# Fitting a minibinder to the strands and loops of Pam3 gp18

How can a small helical protein hold on to a surface where oily side chains, positive charges and exposed backbone lie side by side? Each asks for a different partner: a nonpolar surface, an acid, or a well-placed hydrogen-bonding group. That is the problem posed by this site on the cyanophage baseplate Pam3 plug gp18 domain-containing protein, from an unclassified Caudoviricetes virus.

The target sequence: MLYLPIDKGLIPYTFQTTIGGEDFEFTVKYNARFDFFTMDISKNGQKVMNGDKIVYGRALFETIPDDAAIPKYPITPLSLSGPVERVGWKELSVNVFLVIGDPNG

The starting 79-residue minibinder: SYEDAIEYFKNQAKRNDLSEEEYRDGALDLVAYMDDEPFRELKKKAYKKIEKAKTKEEFKKLLLELAKEFLKVLKEAEK

All structures and binding effects here are computed predictions, not measurements. Each mutant is built from, and compared with, the best design so far, called the baseline. Mutations always refer to the binder.

## Helix 2 and its neighbours

Problem: What does Y33D, an acid in place of an aromatic ring on helix 2, do?

Solution: The mutant ranks far worse. Y33 rests against target F34 and F36 and makes a backbone hydrogen bond to target K53. With aspartate, no reliable complex is modelled, plausibly because a charge is a poor partner for two phenyl rings.

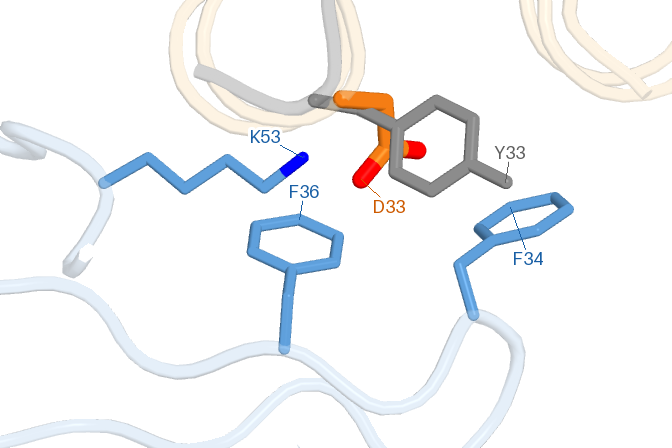
Y33D laid onto the baseline pose near target F34, F36 and K53, with the old side chain gray, the new one orange and target residues blue. Here and below, any dashes link polar atoms that lie close in one sampled model; the text follows the consensus of the predictions, so the two can differ.

Problem: How does Y33V fare together with D36E in the following loop?

Solution: The ranking is essentially unchanged, so the baseline stays. Valine still meets target F34 and F36, though the bond to K53 goes. E36 gives up both D36's salt bridge with target R58 and its unfavourable approach to E62. Meanwhile, binder A32 and D35 settle against target F36 and K53, respectively. Nonpolar contact at 33 may matter more than the ring itself.

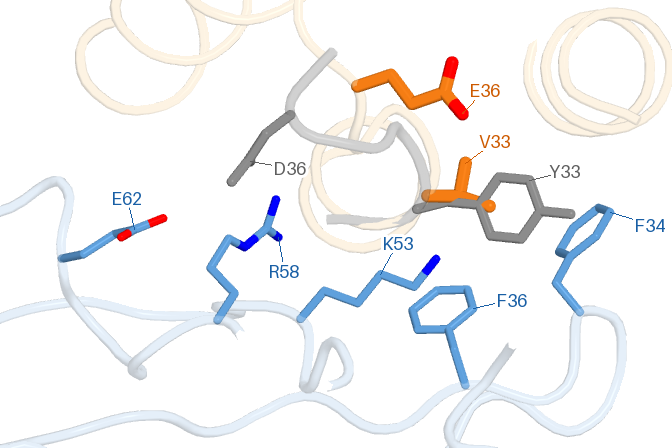
Y33V and D36E with target F34, F36, K53, R58 and E62.

Problem: What about R24K on helix 2 with L74Y on helix 4?

Solution: The predicted effect is neutral, and neither is kept. R24 only grazes target N50, and lysine makes no lasting contact. Position 74 stays out of the interface with either side chain, so there is little to gain or lose.

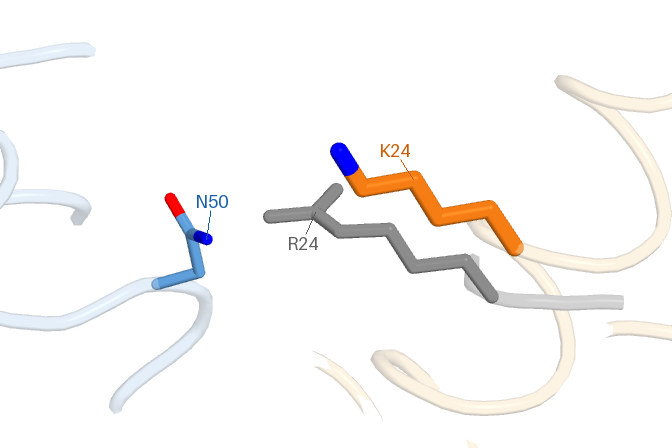
R24K beside target N50.

Problem: What happens with two new acids, A32D on helix 2 and K43E on helix 3?

Solution: Predicted binding is much weaker, with no dependable pose. A32 lightly brushes target F36, T38, G51 and K53, where aspartate may be too large and too polar. K43E would remove a positive charge near target R58, which looks helpful on paper, but its own effect cannot be separated.

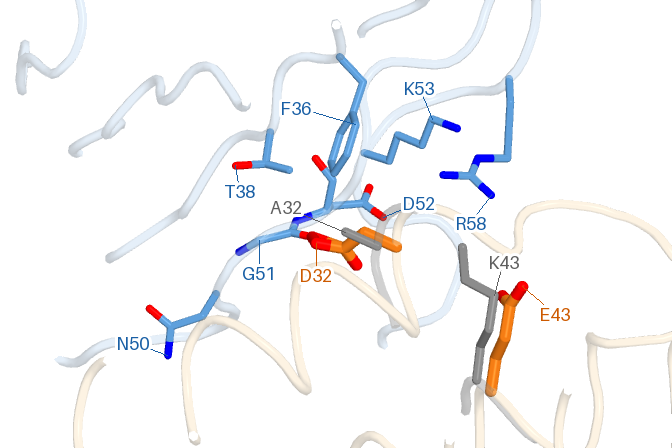
A32D and K43E with target F36, T38, G51, K53 and R58.

Problem: What if A32D comes with I6L on helix 1 instead?

Solution: This mutant also ranks far lower and yields no trustworthy complex. I6 has no regular contact with the target, so suspicion falls on the shared aspartate, which would have to bury its charge against the target's strands.

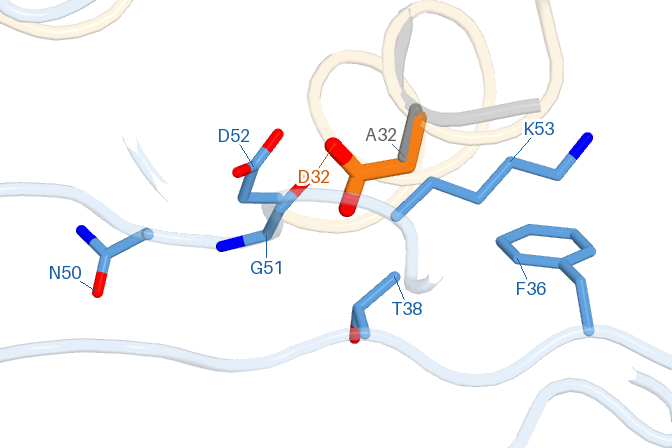
A32D laid onto the baseline pose near target F36, T38, G51 and K53.

Problem: How do A5E on helix 1 and the aromatic A32F work together?

Solution: The pair is expected to reduce affinity sharply, and the modelled pose becomes uncertain. A5 lies against target F34, an awkward neighbour for glutamate, while phenylalanine may overfill the space at 32. Either could be responsible.

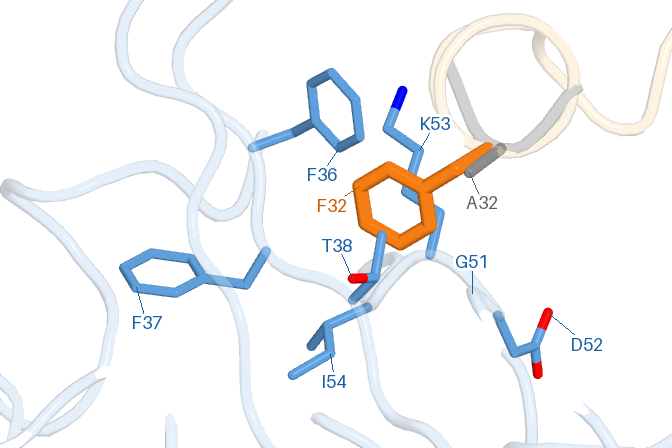
A32F laid onto the baseline pose near target F36, T38, G51 and K53.

## Helix 3 and the target's exposed backbone

Problem: What comes of E21D on helix 2 with Y47R on helix 3?

Solution: The mutant ranks far better and becomes the baseline. Y47 lies against target M49 and hydrogen-bonds to the backbone of G51. Arginine keeps both contacts and adds a bond to the backbone of N50. Its long stem can cover methionine while its guanidinium tip offers several donors. Position 21 makes no stable contact either way, so R47 is the likelier cause, though it is not tested alone.

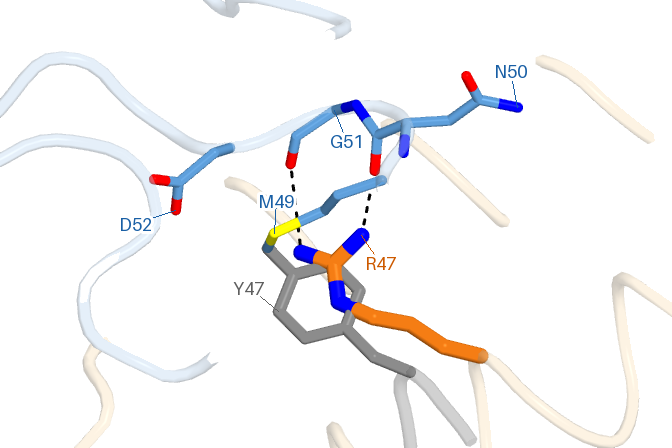
Y47R with target M49, N50 and G51.

Problem: What do two lysines on helix 3, R47K and E51K, do?

Solution: The predicted effect is strongly negative, and no pose is credible. Lysine retains R47's charge but lacks the broad, flat tip that may be needed to span the backbone of target N50 and G51. Binder E51 has no lasting target contact, although reversing its charge could contribute.

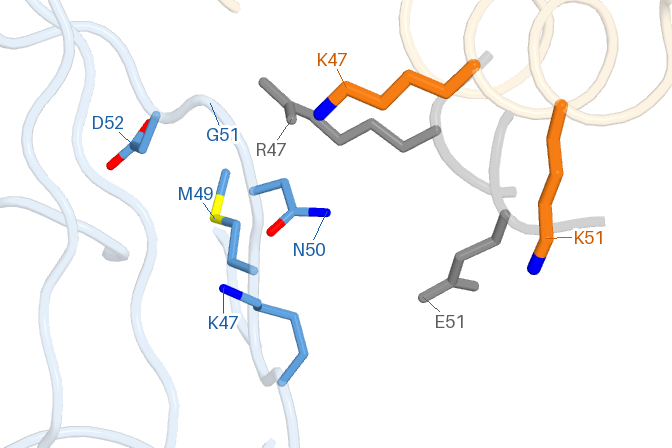
R47K and E51K near the target's K47, M49, N50 and G51.

## Helices 1 and 2 and the N-terminus

Problem: How does A5R combine with A32L?

Solution: The mutant ranks much lower, without a well-defined complex. Both mutations enlarge an alanine facing the target, A5 at F34 and A32 near F36 and T38. Leucine brings no charge, so crowding is a reasonable guess, but arginine could equally be at fault.

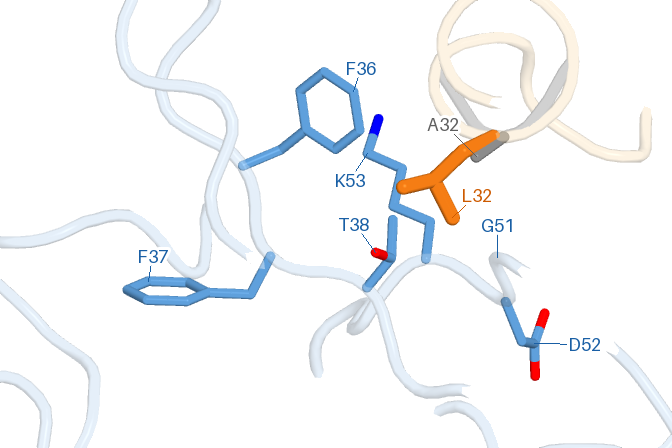
A32L laid onto the baseline pose near target F36, T38, G51 and K53.

Problem: What is the effect of N16D, in the loop after helix 1, with D25E on helix 2?

Solution: Predicted binding is stronger, and both mutations carry forward. D25 has no consistent partner, whereas glutamate, one carbon longer, forms a salt bridge with target K29. Position 16 remains out of contact, which points to the added reach at 25.

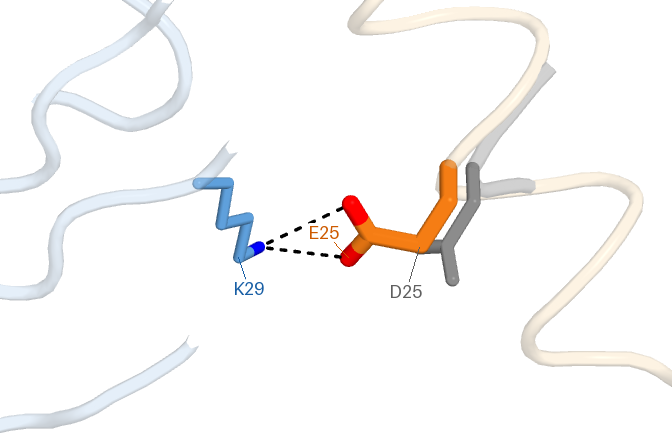
D25E with target K29.

Problem: Does S1G, at the binder's N-terminus, change anything?

Solution: It ranks higher and joins the baseline. Neither serine nor glycine holds a contact with the target, so the interface does not explain the gain.

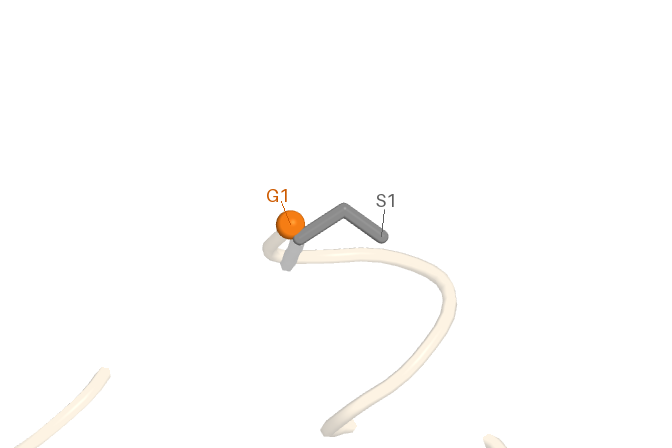
S1G, with no target residue close enough to be drawn.

## Across helices 2 and 3

Problem: What happens when two side chains shrink, through A32G and R47N?

Solution: The mutant ranks far worse and cannot be placed reliably. Asparagine is probably too short to reproduce R47's contacts with target M49, N50 and G51. Glycine removes A32's small contact surface and may loosen helix 2. The two effects are inseparable here.

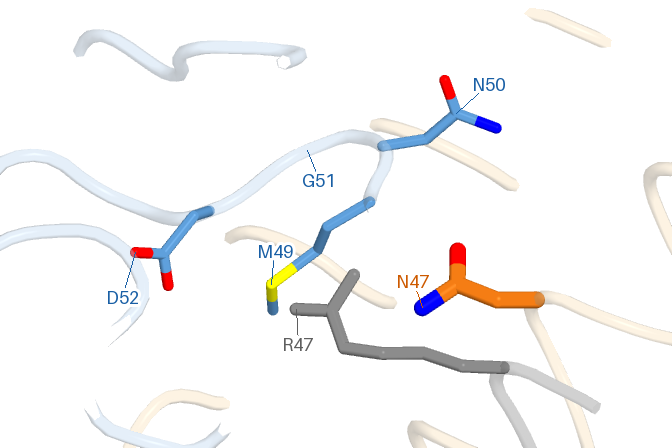
R47N near target M49, N50 and G51.

Problem: How does the loop mutation D35S fare with R47K?

Solution: Predicted binding is far weaker, and the pose is again uncertain. D35 sits against target K53 in a salt bridge that neutral serine cannot make. R47K puts the backbone bonds at risk too, so the value of D35 alone remains unknown.

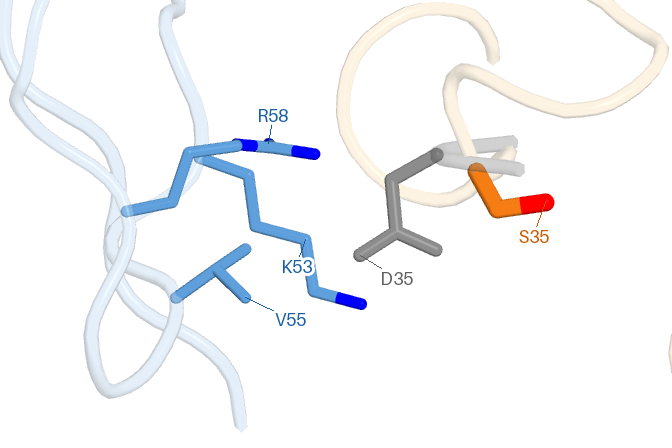
D35S laid onto the baseline pose near target K53, V55 and R58.

Problem: What does D29S, on helix 2, do by itself?

Solution: It is expected to reduce affinity. D29 hydrogen-bonds to target N31 and leans on F36, while serine only skims them. The shorter side chain apparently lacks the reach for either job.

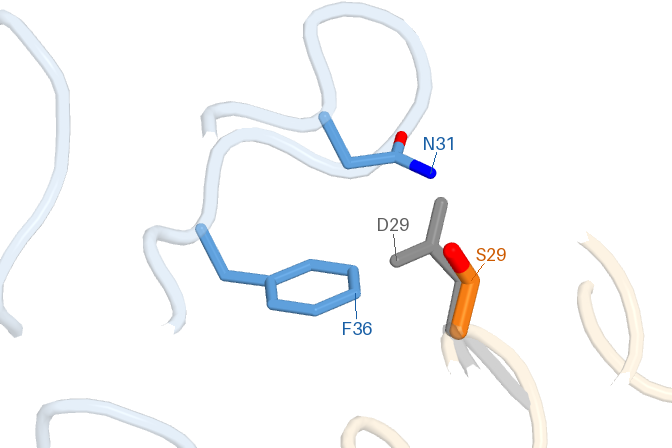
D29S with target N31 and F36.

Problem: What about Y33H together with R47E?

Solution: The predicted effect is large and negative, with no convincing complex. Histidine offers target F34 and F36 a smaller, more polar ring than tyrosine. Glutamate cannot donate the hydrogen bonds that R47 gives to the backbone of target N50 and G51. Both may hurt.

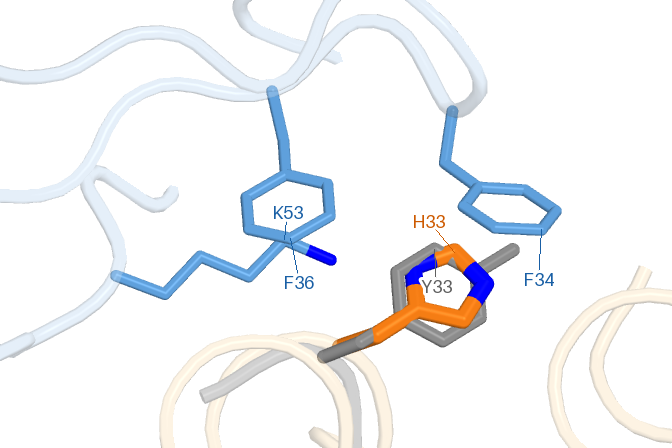
Y33H near target F34, F36 and K53.

Problem: How does A5E behave when paired with R47K?

Solution: The mutant ranks far lower and has no dependable pose. It sets a charge beside target F34 and alters the group that bonds to N50 and G51. All three R47K mutants fare this way, which implicates lysine, though each carries a second mutation.

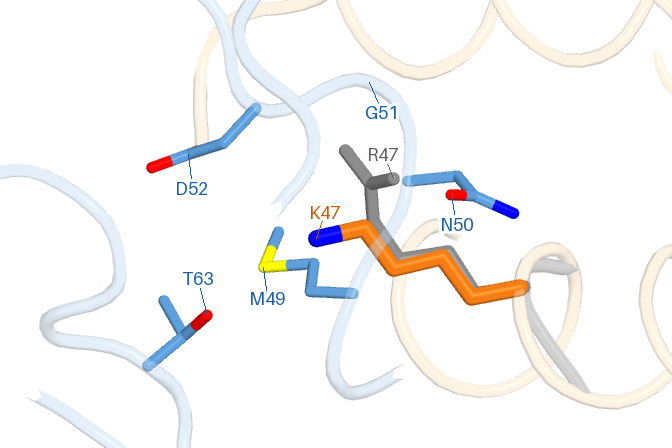
R47K laid onto the baseline pose near target M49, N50 and G51.

## Helix 2 at target K29

Problem: What follows from restoring two starting residues with G1S and E25D?

Solution: The mutant ranks worse. Position 1 still has no partner, and the salt bridge from 25 to target K29 fades to a glancing contact. Binder D35 also loses target K53. Y33 regains its backbone bond to K53, and D36 pairs with target R58 while nearing the like-charged E62, but these shifts evidently do not compensate.

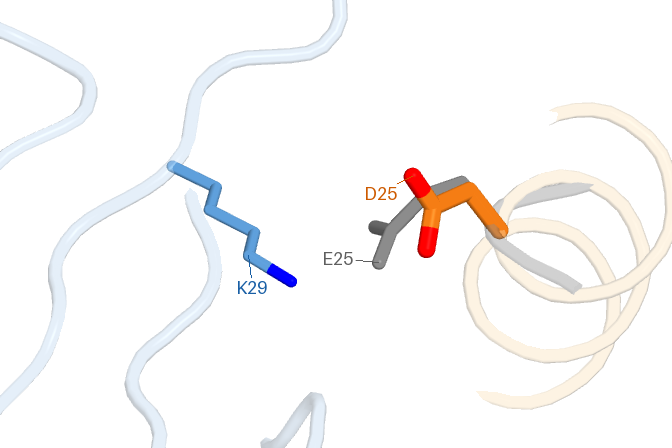
E25D, from the double mutant, with target K29.

Problem: And E25D alone?

Solution: Predicted binding is weaker. Aspartate does keep the salt bridge to target K29 in this model, so the bridge's mere presence does not explain the difference. Glutamate may reach it with less strain, or simply suit the helix better.

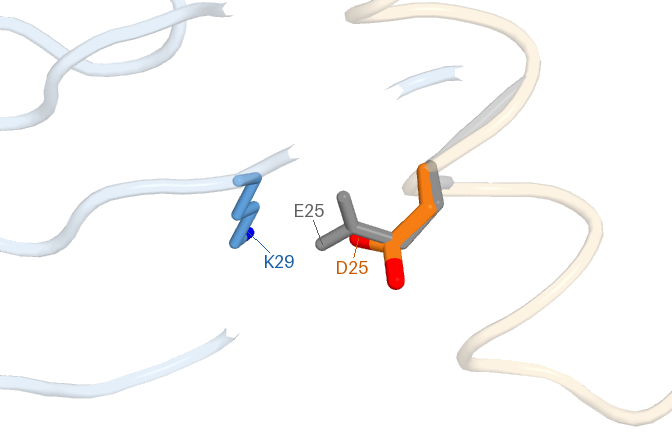
E25D, as a single mutation, with target K29.

## Helix 1 at the target's loop

Problem: What does Y8R, from aromatic to basic on helix 1, do?

Solution: It is expected to reduce affinity greatly. Y8 lies against both target R33 and F34, while arginine keeps only F34. A tyrosine ring can sit favourably along an arginine, whereas a second positive charge probably repels it.

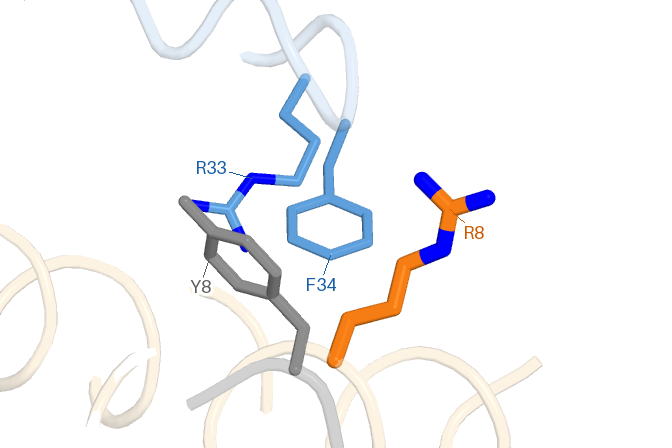
Y8R with target R33 and F34.

## What this target wants

The best design carries S1G, N16D, E21D, D25E and Y47R. It ranks far better than the start, and its interface is predicted with confidence.

Its sequence: GYEDAIEYFKNQAKRDDLSEDEYREGALDLVAYMDDEPFRELKKKARKKIEKAKTKEEFKKLLLELAKEFLKVLKEAEK

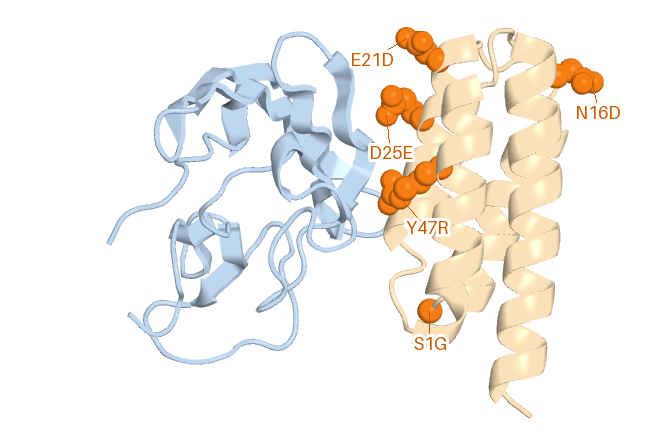
The final complex, with the target pale blue, the binder pale orange and side chains that differ from the start as orange spheres.

The predictions favor nonpolar cover for target F34 and F36, supplied by binder A5, Y8, F9 and Y33. Tyrosine at 8 also accommodates target R33, while valine at 33 is tolerated alongside D36E. At 47 they favor arginine, which covers target M49 and bonds to the backbone of N50 and G51, with binder L28 also resting on N50. Acids complete the interface: glutamate at 25 for target K29, aspartate at 29 for N31 and, less certainly, aspartate at 35 for K53.

The predictions argue against aspartate at 33, arginine at 8 and shorter side chains at 25 or 29. They also discourage replacing A5, A32 or R47, although that evidence comes entirely from double mutants.